Mutating an antibody Fv against a HigA antitoxin

A histidine sits on a helix of the target, one turn along from an arginine, in a region rich in basic side chains. The target is a HigA family addiction module antitoxin from Sphingomonas mesophila, possibly just one domain of it, and the binder is an antibody Fv. All structures and outcomes here are computed predictions, and none has been tested by experiment.

Target sequence: MSEDELPILPDHPGTVLRRRLAPFHRSTAAIARMLGLSRQTLHEIMAGKQAITPGVALRIAKLTGTSAEMWLNLQQAHDLAIARFKSRELLTKVPSLEERW

Starting Fv: VH: EVQLQESGPSLVKPSQTLSLTCSVTGDSITNDEWNWIRKFPGNKLEYMGYIEFGDFTNYNPSLKSRISITRDTSKNQYYLQLNSVTTEDTATYYCARTDYDDTLYYWGQGTTLTVSS VL: DVLMTQTPLSLPVSLGDQASISCRSSQSLLYPNVPTALEWYLQKPGQSPKLLIYKISERASGVPDRFSGSGSGTDFTLKISRVEAEDLGVYYCFQSFFEPYTFGAGTKLELK

Folding the sequences together gives this model.
Amino acid sequence: MSEDELPILPDHPGTVLRRRLAPFHRSTAAIARMLGLSRQTLHEIMAGKQAITPGVALRIAKLTGTSAEMWLNLQQAHDLAIARFKSRELLTKVPSLEERW
Amino acid sequence: EVQLQESGPSLVKPSQTLSLTCSVTGDSITNDEWNWIRKFPGNKLEYMGYIEFGDFTNYNPSLKSRISITRDTSKNQYYLQLNSVTTEDTATYYCARTDYDDTLYYWGQGTTLTVSS
Amino acid sequence: DVLMTQTPLSLPVSLGDQASISCRSSQSLLYPNVPTALEWYLQKPGQSPKLLIYKISERASGVPDRFSGSGSGTDFTLKISRVEAEDLGVYYCFQSFFEPYTFGAGTKLELK
Repeated sequence: MSEDELPILPDHPGTVLRRRLAPFHRSTAAIARMLGLSRQTLHEIMAGKQAITPGVALRIAKLTGTSAEMWLNLQQAHDLAIARFKSRELLTKVPSLEERW
Repeated sequence: EVQLQESGPSLVKPSQTLSLTCSVTGDSITNDEWNWIRKFPGNKLEYMGYIEFGDFTNYNPSLKSRISITRDTSKNQYYLQLNSVTTEDTATYYCARTDYDDTLYYWGQGTTLTVSS
Repeated sequence: DVLMTQTPLSLPVSLGDQASISCRSSQSLLYPNVPTALEWYLQKPGQSPKLLIYKISERASGVPDRFSGSGSGTDFTLKISRVEAEDLGVYYCFQSFFEPYTFGAGTKLELK
């Protein structure tokens, strides 16, 4: 996170994952082993430092009774929000072929 | 090598707030789980809670209303605060880091805190 | 919370004795294809706790092979095949599968 304040963003999928896992009352270490991940990888995902990949999304979906698409959509929404903010000046320089004029 | 060192007062009066610092060298506290454990007179150990990535915390429910664990990553320190202490909070307090095998492998030397009038 | 019950609470021994410490959890720690998060710690007088055994039976680095762990589910055992003076202290079992993590009450291994 830069020192500049970001706009309000959608929740990182890691935040959603932490909330979804809380009712199960399992340690982060136990969850990581169930997912076939290192504990550090799971910590990084839940902290928003590492993206949920399709393979990981499938495993999370199976474990939690959710869909892989849900997790990937959350990741995409978050990433796109960040990219829009960071690229806003660059995008003023990119023309649209739809505007021809 | 990772080293942890507890510091803080050795005496606190009942109803006050206990505050302890764990200073960490040899690794950054931004990763992994950073724990507080205490040992009562009579040798009973109690797991108190941890802080992890994103400043998320998990506390022993027996302490939930009184405990706060925070960190300052720029100082590589994490802190224990326990409100409204009684003589039953007299204990030796340890900070500890969870390691790669998900164990409490690295411990501080401990600091004894007495709650007394 | 998962209750970890240790027996005995005090274990007087002579040097060279075999020692055995039991730990029982109030809920099963067994889950398919997940190593069981059951550990043993020793705290010697004047020292911090030190990891001895993790995943029920794996010895931590530098732990002598006279220490062995066994068990499954809810019943776990630490054995010392030949007690030495440096083994005296308080032994704790610990589970880190369910939150909050919980310790057993401790077993004091002491000379007769």

Numbering is sequential along each chain. Each mutant is made from, and compared with, the best design so far, called the parent sequence. The starting Fv cannot be placed reliably on the target, so it has no contacts we can trust.

1. Light-chain p.Phe97Ala cuts an aromatic side chain in CDR-L3, with no known partner, back to a methyl group. Introduced into the binder, it gives a predicted affinity that is compromised. The mutant has no settled position either. Losing nonpolar surface may matter, but no contact shows it.

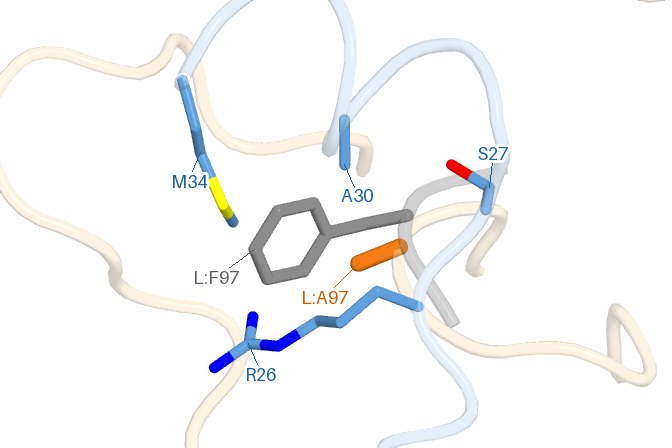
Light-chain p.Phe97Ala near target Arg26, Ser27, Ala30 and Met34, with the old side chain gray, the new one orange and target residues blue. Each close-up shows one of several predicted models, with close polar atoms joined by dashes; some don't hold up in repeat predictions, and the text doesn't count them.

2. Light-chain p.Glu99Ser removes a negative charge from CDR-L3, again with no established contact. Relative to the parent sequence, this makes the Fv a poorer binder in the prediction. The docking stays uncertain, so any role for the charge is conjecture.

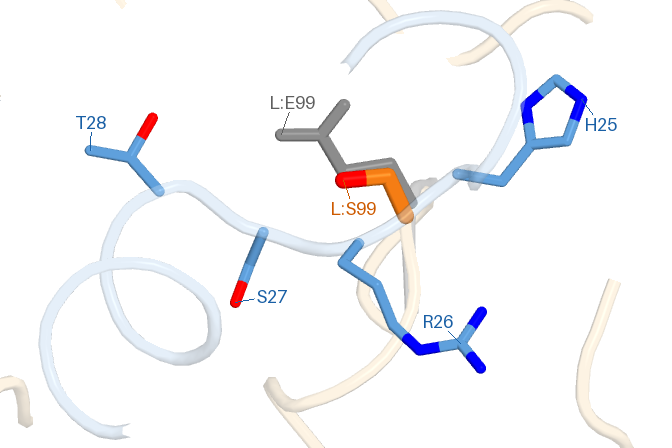
Light-chain p.Glu99Ser with target His25, Arg26, Ser27 and Thr28.

3. Heavy-chain p.Asp32Phe + p.Thr98Asn + p.Asp99Tyr exchanges aspartates in CDR-H1 and CDR-H3 for aromatics, and a CDR-H3 threonine for an amide. None of the old residues has a defined partner. If these are introduced, binding is predicted to weaken. No reliable complex emerges, and the effects of the three cannot be separated.

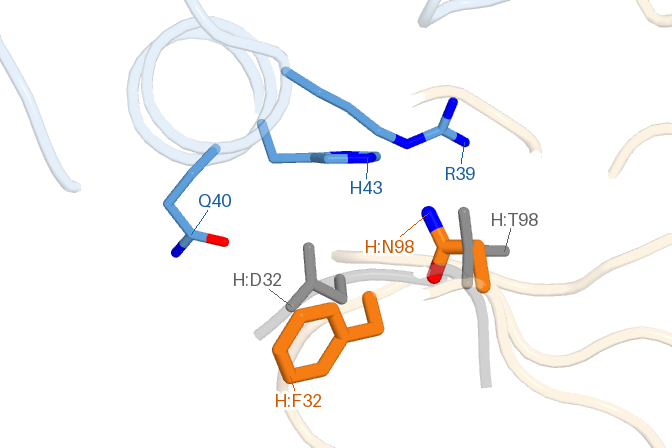
Heavy-chain p.Thr98Asn and p.Asp32Phe with target Arg39, Gln40 and His43.

4. Light-chain p.Glu58Asn shortens and neutralizes a CDR-L2 side chain with no assigned contact. Edited this way, the Fv is expected to bind less strongly. Its placement remains unresolved, leaving no structural explanation.

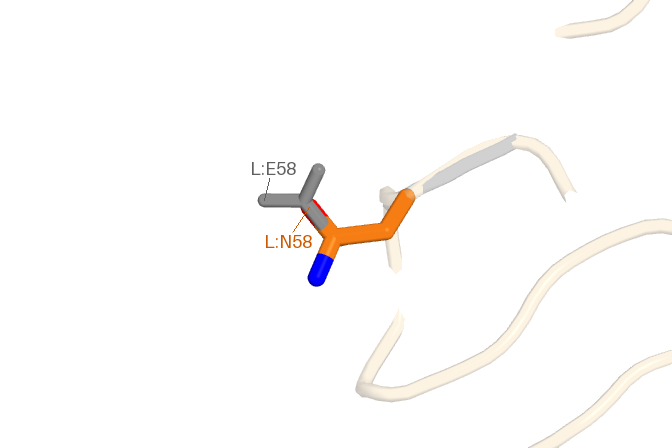
Light-chain p.Glu58Asn, with the old binder superposed on the new pose and no target residue close enough to draw.

5. Light-chain p.Tyr31Leu replaces a CDR-L1 phenol, whose partners are unknown, with a smaller aliphatic group. One would expect this mutant to bind more weakly than the parent sequence. The ring and hydroxyl are gone, but the model is too uncertain to say whether either is missed.

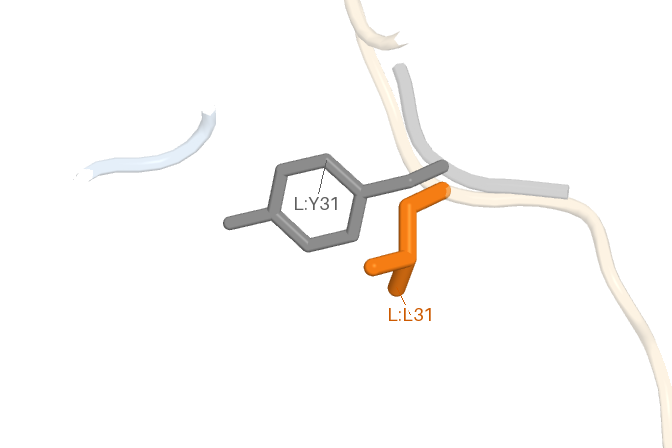
Light-chain p.Tyr31Leu, with the old binder overlaid on the new pose and no target residue within drawing range.

6. Heavy-chain p.Thr98Ser keeps the hydroxyl and drops the methyl of a CDR-H3 residue with no defined contact. The predicted effect on binding is negative. The Fv is still not reliably docked. The branched threonine might help shape the loop, though that is a guess.

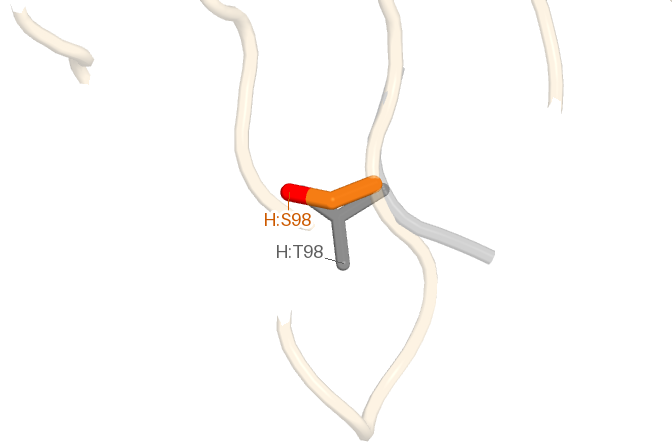
Heavy-chain p.Thr98Ser, with the old binder superposed on the new pose and no target residue near enough to show.

7. Light-chain p.Phe98Leu keeps a CDR-L3 position hydrophobic while removing its ring, for which no partner is established. In the binder, it gives a lower computed affinity. There is no dependable interface to account for this.

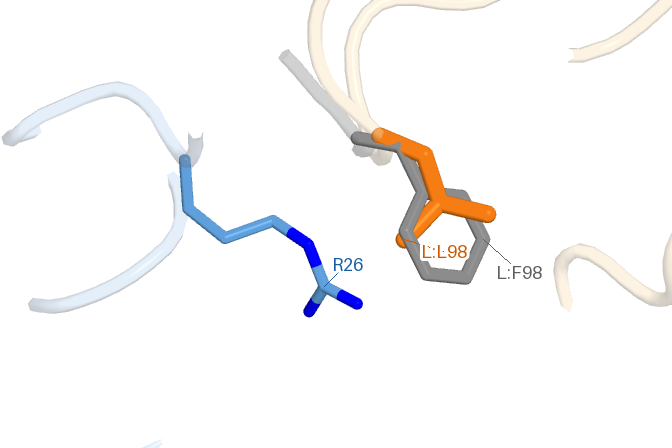
Light-chain p.Phe98Leu beside target Arg26, with the old binder overlaid on the new pose.

8. Heavy-chain p.Asp102Arg + light-chain p.Val34Ile + light-chain p.Phe98Leu reverses a CDR-H3 charge, enlarges a CDR-L1 side chain and repeats the previous mutation, all without contacts to go on. Against the parent sequence, this is predicted to be a poorer binder. Its position is again ambiguous. An arginine could be unwelcome near a basic surface, but p.Phe98Leu is already unfavorable alone.

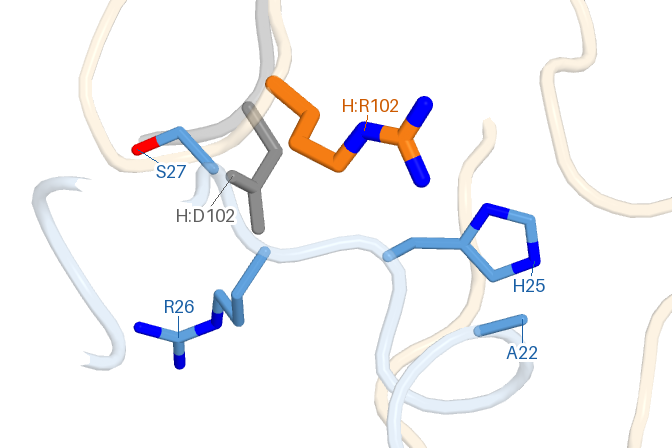
Heavy-chain p.Asp102Arg with target Ala22, His25, Arg26 and Ser27, the old binder superposed on the new pose.

9. Heavy-chain p.Thr30Asp + heavy-chain p.Glu33Asp + light-chain p.Glu99Lys adds one acid and shortens another in CDR-H1, and reverses a charge in CDR-L3. The old residues have no known partners. With these introduced, modelled binding weakens, and the docking remains unsettled. Both mutants lacking light-chain Glu99 fare worse, although this one cannot isolate the cause.

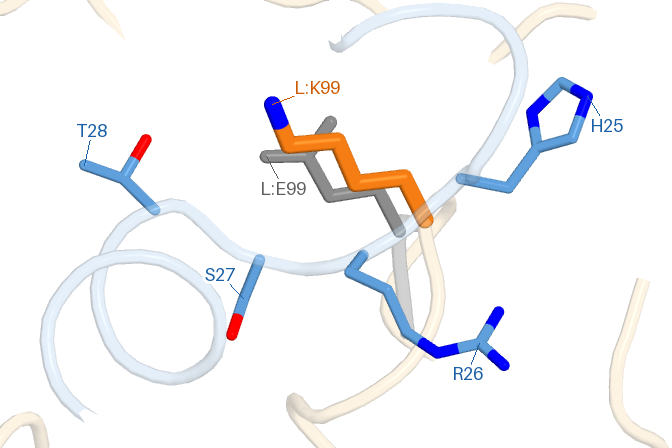
Light-chain p.Glu99Lys with target His25, Arg26, Ser27 and Thr28.

10. Light-chain p.Ala37Ile puts a branched hydrophobic side chain in CDR-L1, where the alanine has no assignable contact. So edited, the Fv is predicted to bind far more strongly. It now takes up a well-defined position, with Ile37 resting against target Ala29, Ala30 and Arg33. The two alanines leave an open nonpolar patch on the helix, which isoleucine probably covers better than a methyl can. This mutant becomes the parent sequence.

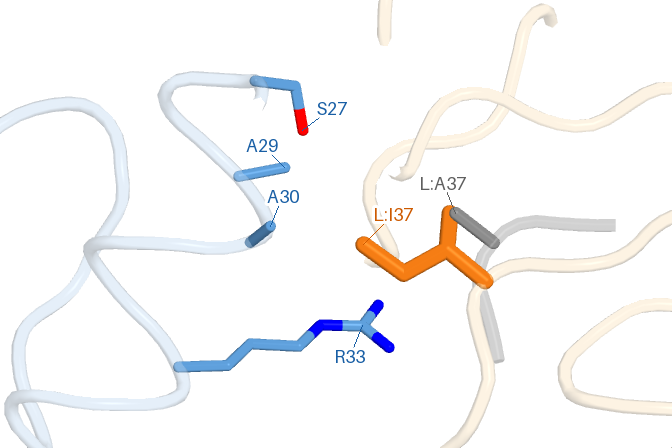
Light-chain p.Ala37Ile with target Ser27, Ala29, Ala30 and Arg33.

11. Heavy-chain p.Phe56His alters a CDR-H2 ring that lies against target Arg18 and Ala47. One would expect this mutant to bind about as tightly as the parent sequence. His56 still contacts Arg18 and adds a hydrogen bond to it, but loses Ala47. The polar gain plausibly offsets the nonpolar loss, and Phe56 is retained.

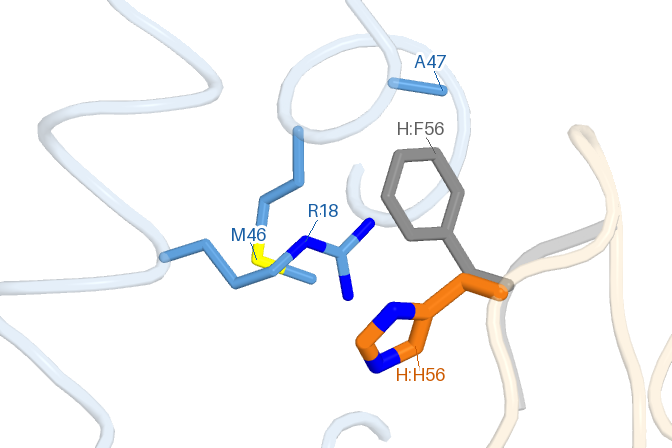
Heavy-chain p.Phe56His with target Arg18, Met46 and Ala47.

12. Heavy-chain p.Glu52Ser shortens a CDR-H2 residue that forms a salt bridge with target Arg18 and both touches and hydrogen bonds to target His43. The computed effect on binding is positive. Ser52 keeps only the close contact with His43, while heavy-chain Tyr50 gains a hydrogen bond to target Thr28. A salt bridge need not repay the cost of stripping water from its charges, and the smaller residue may also let the loop settle better. Ser52 joins Ile37 in the parent sequence.

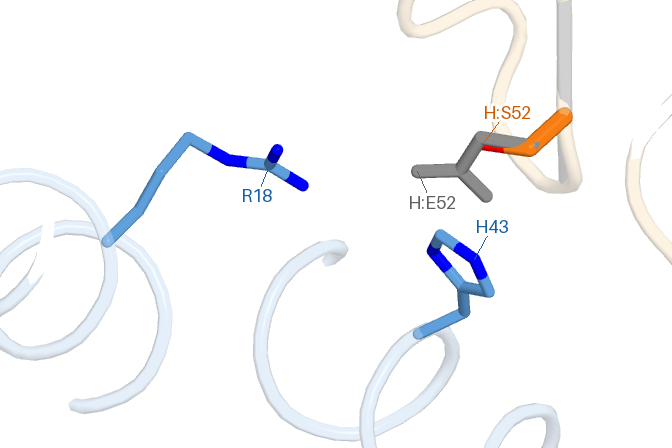
Heavy-chain p.Glu52Ser with target Arg18 and His43.

13. Heavy-chain p.Glu33Phe places an aromatic ring in CDR-H1, where the glutamate lies against target Arg39 and His43, forming a salt bridge with the first and a hydrogen bond with the second. Introduced into the binder, it gives a predicted affinity that is severely compromised. The Fv no longer docks reliably. Phenylalanine can replace neither polar interaction, which suggests that this carboxylate helps fix the orientation of the complex. Glu33 stays.

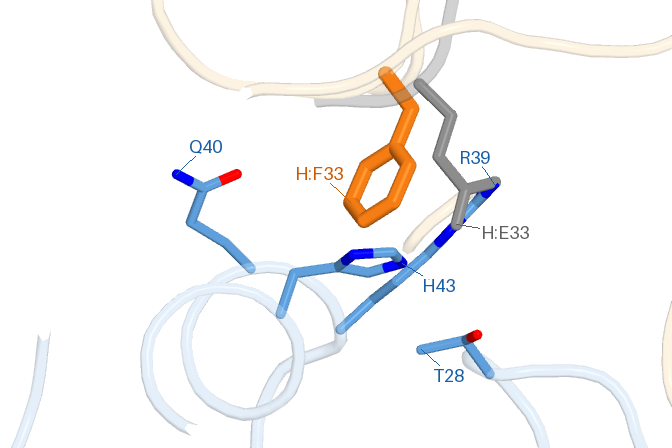
Heavy-chain p.Glu33Phe with target Thr28, Arg39, Gln40 and His43.

14. Heavy-chain p.Phe53Asn + heavy-chain p.Phe56Leu + light-chain p.Pro35Glu changes two CDR-H2 rings and a CDR-L1 proline. Phe53 touches target His43, Glu44, Ala47 and Lys49, Phe56 touches Arg18 and Ala47, and the Pro35 backbone hydrogen bonds to Arg33. Relative to the parent sequence, the combination makes a better predicted binder. Asn53 stays against His43 and hydrogen bonds to Glu44, Leu56 adds Met46 to the old ring's contacts, and Glu35 preserves the backbone bond. The heavy-chain Thr57 backbone gains a hydrogen bond to target Arg18. Meanwhile, heavy-chain Asn31 and Asp32 lose their hydrogen bonds to target Gln40, and Asp32 loses its salt bridge with Arg39. A closer fit of CDR-H2 may outweigh those losses, but no single mutation can take the credit. All three are carried forward.

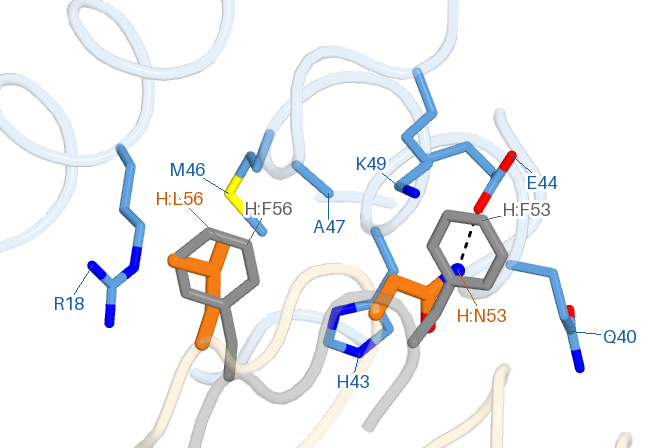
Heavy-chain p.Phe53Asn and p.Phe56Leu with target Arg18, His43, Glu44, Met46, Ala47 and Lys49.

15. Heavy-chain p.Glu33Phe is now made in the updated parent sequence, where the glutamate still has its salt bridge to target Arg39 and its hydrogen bond to His43. With it introduced, binding is predicted to weaken greatly. This time the complex stays defined and Phe33 touches both residues, but without either polar bond. Heavy-chain Asp102 gains close contact with Arg39 as heavy-chain Thr98 loses it, and the hydrogen bonds from heavy-chain Tyr50 to target Thr28 and heavy-chain Asn53 to target Glu44 disappear. Filling the space appears to be no substitute for the carboxylate, and the ring may also displace its neighbors.

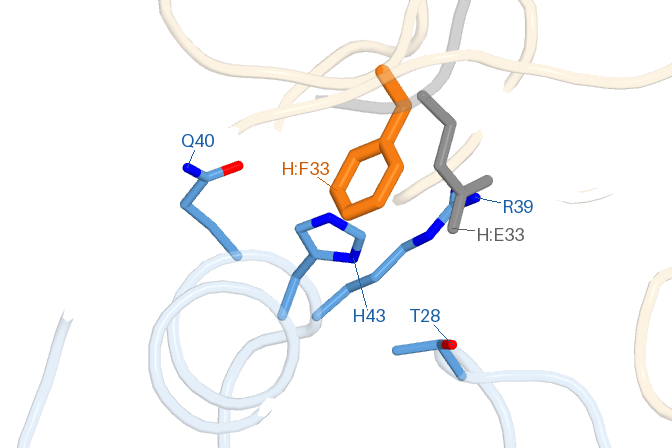
Heavy-chain p.Glu33Phe in the updated parent sequence, with target Thr28, Arg39, Gln40 and His43.

The best design overall is mutant 14, which carries heavy-chain p.Glu52Ser + p.Phe53Asn + p.Phe56Leu and light-chain p.Pro35Glu + p.Ala37Ile. It has a confidently modelled interface and is predicted to bind far better than the starting Fv.

Final Fv: VH: EVQLQESGPSLVKPSQTLSLTCSVTGDSITNDEWNWIRKFPGNKLEYMGYISNGDLTNYNPSLKSRISITRDTSKNQYYLQLNSVTTEDTATYYCARTDYDDTLYYWGQGTTLTVSS VL: DVLMTQTPLSLPVSLGDQASISCRSSQSLLYPNVETILEWYLQKPGQSPKLLIYKISERASGVPDRFSGSGSGTDFTLKISRVEAEDLGVYYCFQSFFEPYTFGAGTKLELK

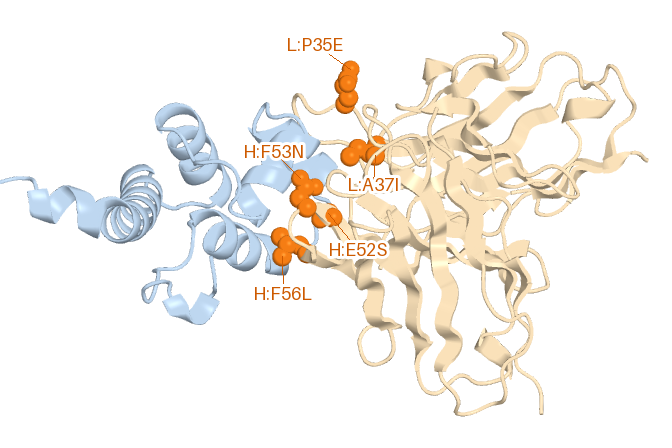
The whole final complex, with the target pale blue, the binder pale orange and side chains that differ from the start as orange spheres.

The predictions most clearly favor a branched hydrophobic residue at light-chain 37, covering target Ala29 and Ala30 beside Arg33, and a glutamate at heavy-chain 33, engaging target Arg39 and His43. Heavy-chain Asp102 supplies further salt bridges to Arg33 and Arg39. In CDR-H2, a small serine is preferred to glutamate at position 52. Asparagine at 53, facing target Glu44, and leucine at 56, against Arg18, Met46 and Ala47, are supported only as a set with light-chain Glu35.

The light chain also lays Tyr31, Val34 and Phe97 against target Met34 and Phe98 against Arg26, while the backbones of Ser96, Phe97 and Glu99 hydrogen bond to the target loop at His25 and Ser27. The predictions favor keeping these aromatics and Glu99, along with heavy-chain Thr98 beside target Arg39, although those positions are varied only before the Fv docks reliably. Above all, they argue against an aromatic ring at heavy-chain 33 or a return to alanine at light-chain 37, and against assuming that every salt bridge to this basic surface is worth keeping.